Target, an XRE family transcriptional regulator from Hyphomicrobiales: MSATKNFGTILRELRKLRELTQEDLALRTDRSVDAVSQWERGVYWPNFETLVRLGKALDVPVRVFFQEGDLVQSEQRAMLEIQAGVILSGLSDGDLAIAVEQLKALAKRGQSA

Starting design, a 75-residue minibinder: MSEKAKELAEKYASKLESEEEAEAFLPLFYFLIRQTKKWGDPEKSAEYIYDVFSGGHGNEIFNEEFLEELREVLQ

Predicted starting complex, target first:
């Protein structure tokens, strides 16, 4: 099922974003390193309790893992949008305001291209 | 999504006490229904969804009653 492959890709990239090893994530979720590896390879979905633990360990809403998309382009864009949301949510109010101004500037460049 | 699926989802969402679980439940429940619908096998879909929520062996909230209700909704 393509959804399990999407899950694995998202999990791996969010783990890397948080600068955790597979061992670190396994410890935070009280699961085996082998289980983490299998999830990242898209072998199977973890159960609901484990999904909730993963969301807590990575500090993301569990819904970020539920992505449907095209084989390549929509996955890549969707991952970048997920990562951006996670980064923004961790910013102070002051830094978030600065980030929004930077995003506005980028949006204007896209219109001139 | 059938009215029975929505009623089932609301019933079980109301049983969750953890904020994290409550926020995750409805999106996951509907996502799994959409993904497994592609299989064309409602019984397999019900068992898969049950295993995801119950951990394969049942718990206080997601037990055999939940599985039977899934079977009825997914037919």
């Amino acid at each position: 099922m393509s959804a399990t492959k999407n899950f694995g890709t998202i999990l791996r990239e969010l783990r890397k974003l948080r600068e955790l090893t597979q061992e670190d994530l396994a410890l935070r979720t009280d699961r085996s390193v082998d289980a983490v590896s299998q999830w990242e390879r898209g072998v199977y979905w973890p159960n609901f309790e484990t999904l909730v633990r993963l969301g807590k360990a990575l500090d993301v809403p569990v819904r970020v893992f539920f992505q449907e998309g095209d084989l390549v382009q929509s996955e890549q864009r969707a991952m970048l949008e997920i990562q951006a949301g996670v980064i923004l949510s961790g910013l102070s109010d002051g830094d978030l305001a600065i980030a929004v101004e930077q995003l506005k500037a980028l949006a204007k460049r896209g219109q001139s291209a | 999504m059938s009215e029975k699926a929505k009623e089932l989802a609301e019933k079980y969402a109301s049983k969750l006490e953890s904020e994290e679980e409550a926020e995750a439940f409805l999106p996951l429940f509907y996502f799994l229904i959409r993904q497994t619908k592609k299989w064309g096998d409602p019984e397999k879909s019900a068992e898969y969804i049950y295993d995801v929520f119950s951990g394969g062996h049942g718990n206080e909230i997601f037990n055999e009653e939940f599985l039977e209700e899934l079977r009825e909704v997914l037919q």

The site ran from the target's loop at Trp45 to Asn47 across a hydrophobic helical patch of Phe48, Leu51, Val62 and Phe66, with Arg63 and Glu68 at its edge. The starting binder laid its second helix across this patch, while its third helix met Asn47 and Phe48. All structures and effects described here are a model's predictions, plausible but untested by experiment. Each mutant was made from the best design so far, the incumbent, and compared with it.

## Mutant 1

Changing the binder's Glu20 to Val left computed binding about the same. The glutamate in helix 2 had only grazed the target's Val52 and Lys56. Valine rested against Lys56, but the binder's Gln35 lost touch with target Ala3. The substitution was not kept.

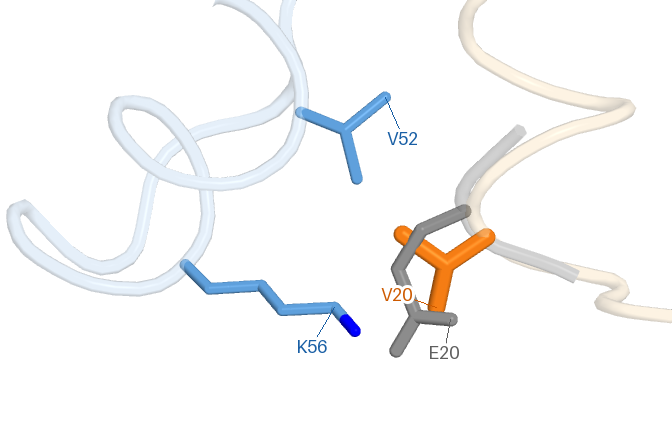
Glu20 to Val beside target Val52 and Lys56, with the old side chain gray, the new one orange and target residues blue. Dashes in these pictures mark polar contacts in a single prediction; only those that persist from model to model count as bonds in the text.

## Mutant 2

Glu21 to Lys, Tyr48 to Phe and Phe62 to Asn were together expected to hurt binding. The binder's new Phe48 leaned more firmly on target Trp45. However, Lys21 hardly reached target Phe48, which the glutamate had covered along with Val52, and Asn62 gave up the loop's contact with that same ring. Poorer cover of target Phe48 may explain the decline. All three were dropped.

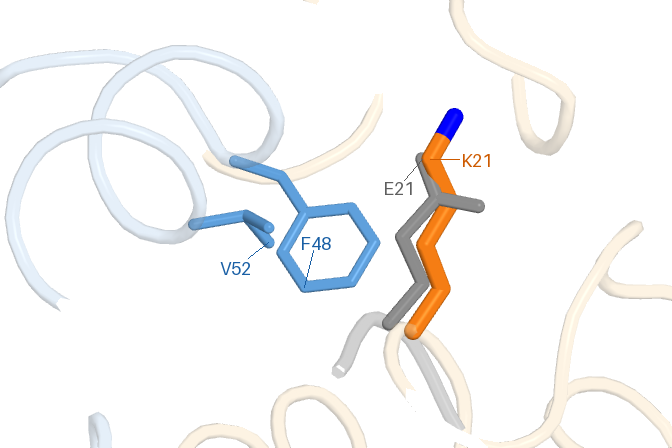
Glu21 to Lys near target Phe48 and Val52.

## Mutant 3

With Gln35 to Arg, computed binding hardly moved. Where glutamine had touched target Ala3, arginine hydrogen-bonded to the backbone of target Glu68. The binder shifted, gaining a backbone hydrogen bond to target Trp45 but loosening helix 2 from Phe48, Val62 and Phe66. Gains and losses apparently cancelled, and the incumbent stayed.

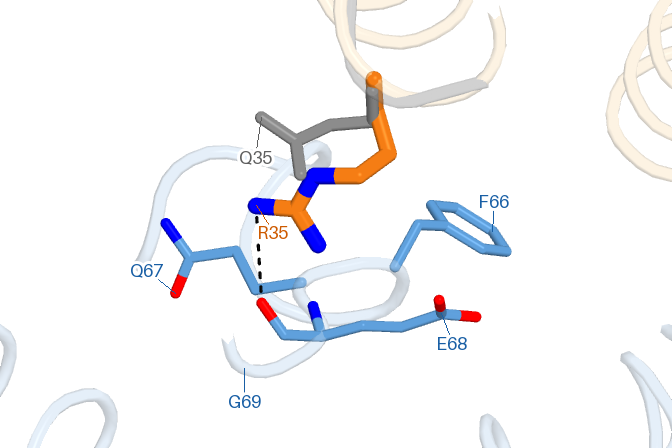
Gln35 to Arg near target Phe66 to Gly69, with the old binder laid onto the new pose.

## Mutant 4

Combining Phe25 to Trp, Leu28 to Val and Phe31 to Met sent computed binding sharply down. The model could not place this mutant reliably, so its contacts were unknown. Leu28 had sat among target Phe48, Leu51 and Phe66, and Phe31 had spanned Ala3, Trp45, Phe66 and Glu68. Shrinking both may have hollowed out the interface, though the bulky tryptophan could also have contributed.

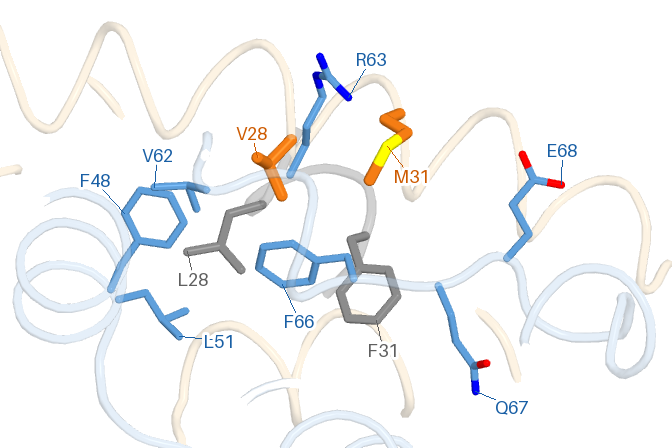
Leu28 to Val and Phe31 to Met, with target residues including Phe48, Leu51 and Phe66.

## Mutant 5

Leu28 to Tyr raised computed binding. Tyrosine kept leucine's contacts with target Phe48, Leu51 and Phe66 and added a hydrogen bond to the backbone of Pro46. The binder's Leu32, Gln35 and Tyr48 also settled against target Trp45, although Pro27 lost Phe66 and Phe31 lost Glu68. Tyrosine probably suited this spot because its ring filled the hydrophobic patch while its hydroxyl reached a polar partner. This mutant became the incumbent.

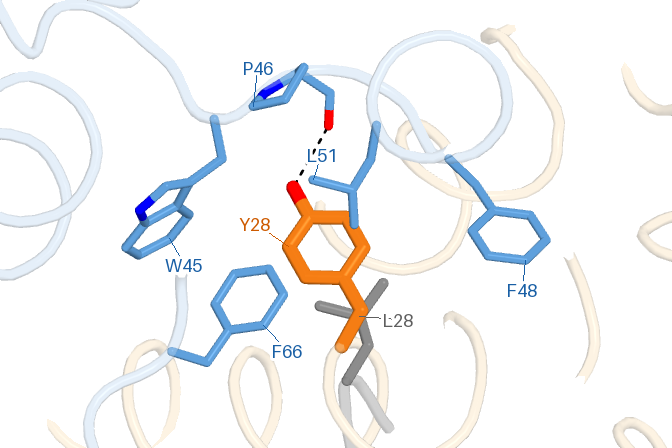
Leu28 to Tyr among target Trp45, Pro46, Phe48, Leu51 and Phe66.

## Mutant 6

Phe25 to His, Pro27 to Glu and Gln35 to Met were expected to hurt badly. The contacts did not explain it: His25 still met target Phe48, Glu27 gained Phe66 and a salt bridge with Arg63, and Met35 added Glu68. Polar histidine may have been a poor partner for Phe48, but it was not tested alone. None was retained.

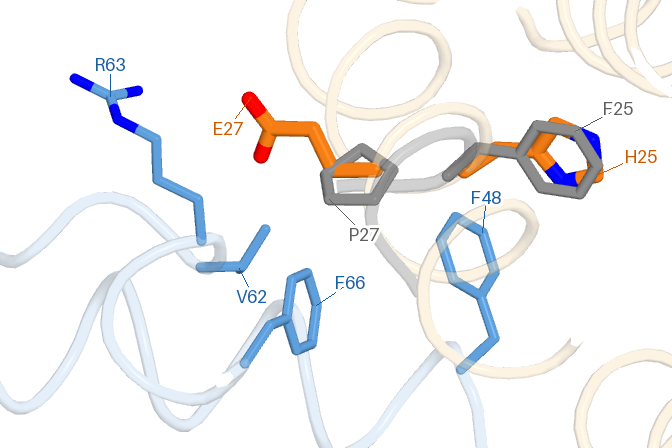
Pro27 to Glu and Phe25 to His near target Phe48, Val62, Arg63 and Phe66.

## Mutant 7

Tyr50 to Phe made no real difference to computed binding. Neither ring at this helix 3 position held a lasting contact with the target, so the hydroxyl seemed irrelevant to the interface. Tyrosine stayed.

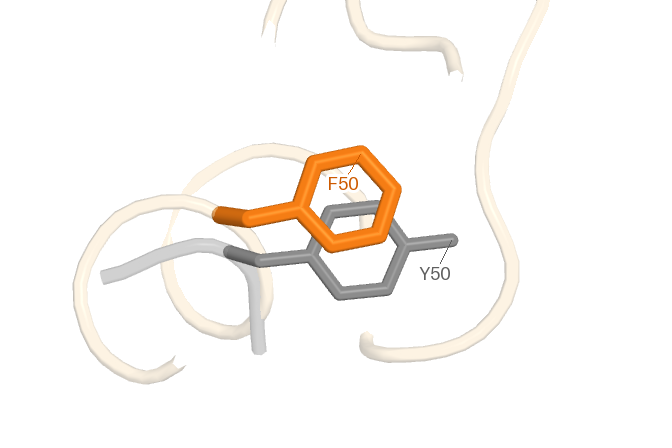
Tyr50 to Phe, with no target residue close enough to draw.

## Mutant 8

Computed binding went up with Gln35 to Glu, Gly56 to Pro and His57 to Asp. Glu35 lay against target Ala3 and Trp45 just as glutamine had. In the loop after helix 3, Pro56 stayed clear of the target, and the previously free position 57 now put a negative charge near target Glu49. These contacts offered no explanation, though proline might have stiffened the loop. All three were carried forward.

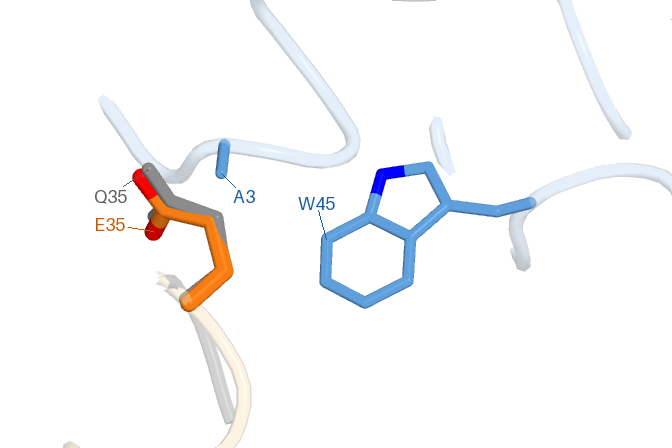
Gln35 to Glu beside target Ala3 and Trp45.

## Mutant 9

The pair Glu21 to Lys and Pro27 to Asp was expected to help. Lys21 kept the contact with target Phe48 and, unlike in mutant 2, formed a salt bridge with Glu49. Asp27 touched target Phe66 as well as Arg63, which proline had already reached. Meanwhile, the binder's Glu20 lost its salt bridge with target Lys56, and Glu35 came near the like-charged Glu68. Better charge matching at 21 and 27 was a plausible cause, but neither substitution was isolated. Both joined the incumbent.

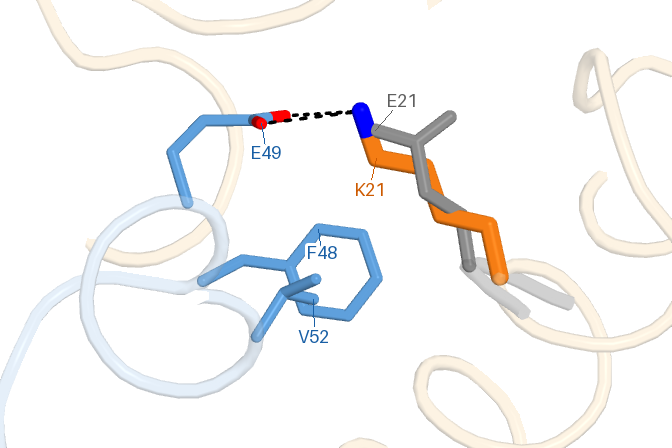
Glu21 to Lys near target Phe48, Glu49 and Val52.

## Mutant 10

Phe25 to Ile with Phe53 to Leu brought a steep fall in computed binding. Both binder rings had rested on target Phe48. Ile25 still did, but Leu53 only brushed it, the binder's Lys21 and Val52 came away from it, and the salt bridge to target Glu49 broke. The smaller aliphatic side chains probably enclosed Phe48 less well, and both were discarded.

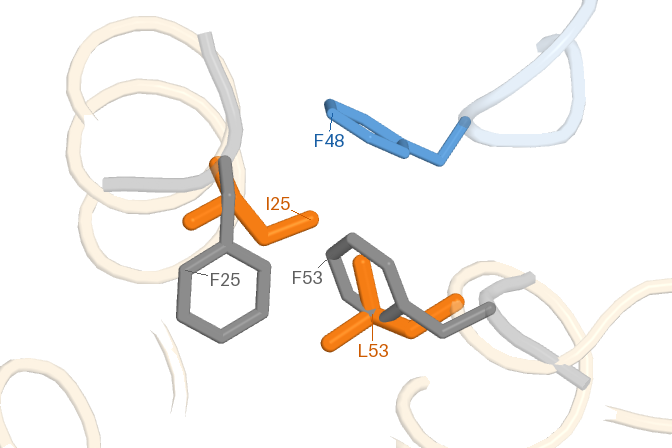
Phe25 to Ile and Phe53 to Leu around target Phe48.

## Mutant 11

Asp27 to Ile, Tyr28 to Trp and Phe31 to Val were predicted to hurt greatly. Ile27 added target Val62 and Trp28 added Trp45, but the hydrogen bond to Pro46 disappeared. Val31 reached only Phe66, where phenylalanine had also touched Trp45, and the binder's Arg34 lost its salt bridge with target Glu68. The added hydrophobic contacts apparently could not offset these losses.

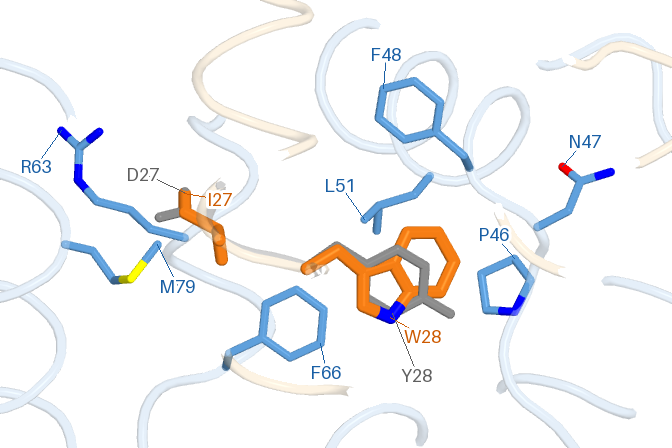
Tyr28 to Trp and Asp27 to Ile near target Pro46, Phe48, Arg63 and Phe66, with the old binder laid onto the new pose.

## Mutant 12

After Lys21 to Arg, Tyr28 to Phe and Asp57 to Thr, computed binding went far down. Arg21 kept the salt bridge with target Glu49 but left Phe48. Phe28 filled the hydrophobic patch yet had no hydroxyl for Pro46. Thr57 lost the salt bridge that Asp57 made with target Arg31 in the incumbent. The missing polar links probably mattered, though their separate costs were unknown.

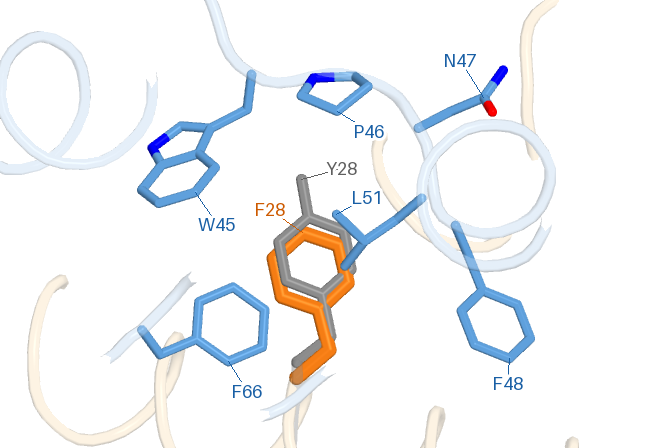
Tyr28 to Phe among target Trp45, Pro46, Phe48, Leu51 and Phe66.

## Mutant 13

Lys21 to Glu, Ile33 to Tyr and Val52 to Thr were expected to be roughly neutral together. Glu21 still touched target Phe48 without the salt bridge to Glu49, suggesting that the bridge was dispensable. Position 33 stayed off the interface. Thr52 lost valine's packing against target Phe48 but preserved the Asn47 contact and the backbone-to-backbone hydrogen bond with Phe48. The incumbent was unchanged.

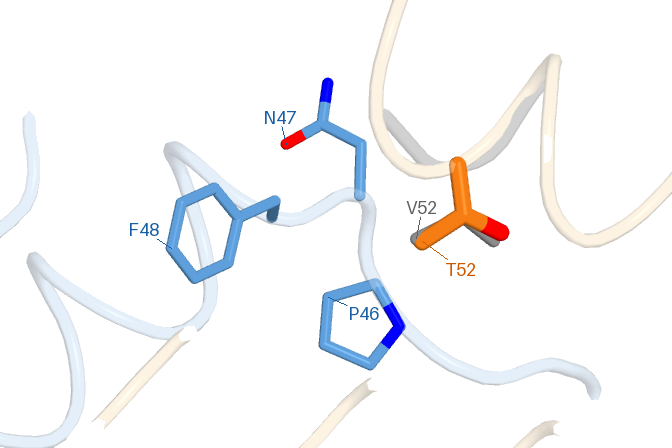
Val52 to Thr beside target Pro46, Asn47 and Phe48.

## Mutant 14

Tyr28 to Ser lowered computed binding drastically. Serine touched only target Phe66, losing Phe48, Leu51 and the hydrogen bond to Pro46. The binder shifted, and its Ala24 left target Phe48 and Val62, while Asp27 gained a salt bridge with Arg63. This lone substitution suggested that a hydroxyl was of little use without a side chain large enough to fill the patch.

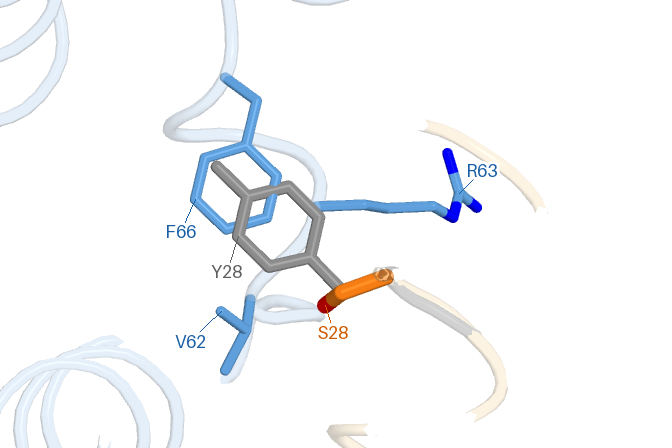
Tyr28 to Ser near target Val62, Arg63 and Phe66, with the old binder laid onto the new pose.

## Mutant 15

Ala24 to Thr, Phe25 to Trp and Leu32 to Arg were expected to do severe harm. No dependable binding arrangement emerged. Ala24 had fitted against target Phe48 and Val62, Phe25 against Phe48, and Leu32 against Trp45. Crowding at the first two positions or a charge at the third could have been responsible.

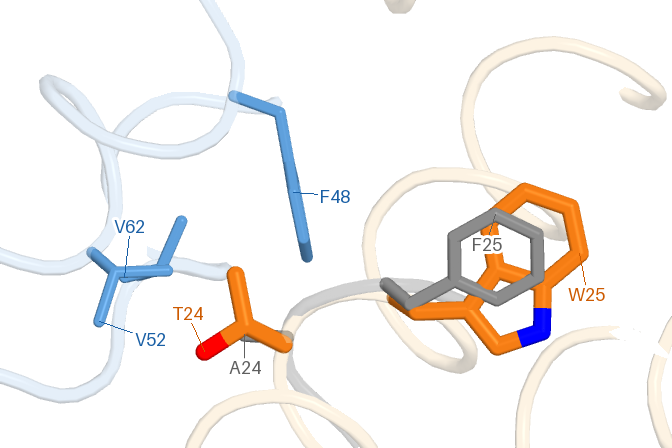
Ala24 to Thr and Phe25 to Trp near target Phe48, Val52 and Val62.

## Mutant 16

Arg34 to Ser plus Glu35 to Pro cut computed binding heavily. Ser34 lost the salt bridge with target Glu68, and Pro35 lost Ala3 and Trp45. The binder's Leu32 also left Trp45, perhaps because proline distorted helix 2. Neither substitution was kept.

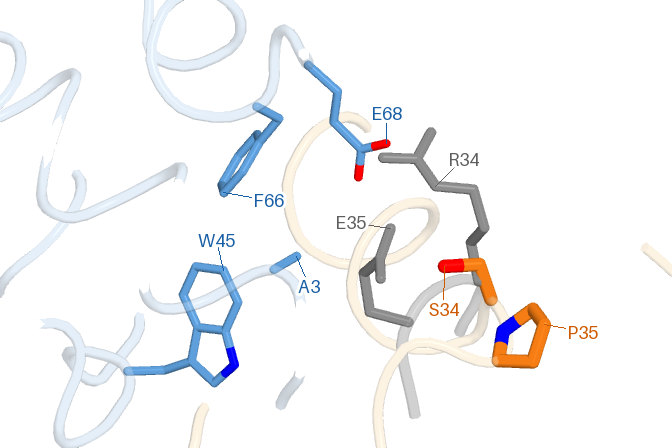
Glu35 to Pro and Arg34 to Ser near target Ala3, Trp45, Phe66 and Glu68.

## The final design

The best design was mutant 9: MSEKAKELAEKYASKLESEEKAEAFLDYFYFLIRETKKWGDPEKSAEYIYDVFSGPDGNEIFNEEFLEELREVLQ

It carried Glu21 to Lys, Pro27 to Asp, Leu28 to Tyr, Gln35 to Glu, Gly56 to Pro and His57 to Asp. Its computed binding was far above the starting design's, and its interface was modelled with confidence.

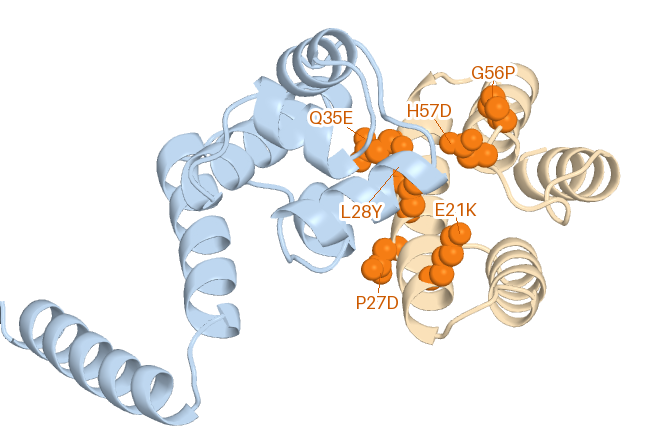
The final complex, with the target pale blue, the binder pale orange and side chains that differ from the start as orange spheres.

## What the target wanted

The predictions most clearly favored tyrosine at binder position 28, filling the space among target Phe48, Leu51 and Phe66 and hydrogen-bonding to the backbone of Pro46. Around it, they favored a small Ala24 and aromatic Phe25 and Phe53 against target Phe48, with Phe31 and Leu32 covering Trp45. That evidence came from combined substitutions and was less certain. Binder position 52 supplied a backbone hydrogen bond to target Phe48 with either valine or threonine.

At the rim, the best model paired the binder's Arg34 with target Glu68, Asp57 with Arg31 and Lys21 with Glu49, though the last seemed optional. Binder positions 20, 33 and 50 tolerated the changes tried. The predictions argued against a small residue at 28 and, more tentatively, against losing its hydroxyl, replacing the rings at 25, 31 or 53, crowding 24, charging 32 or putting proline at 35.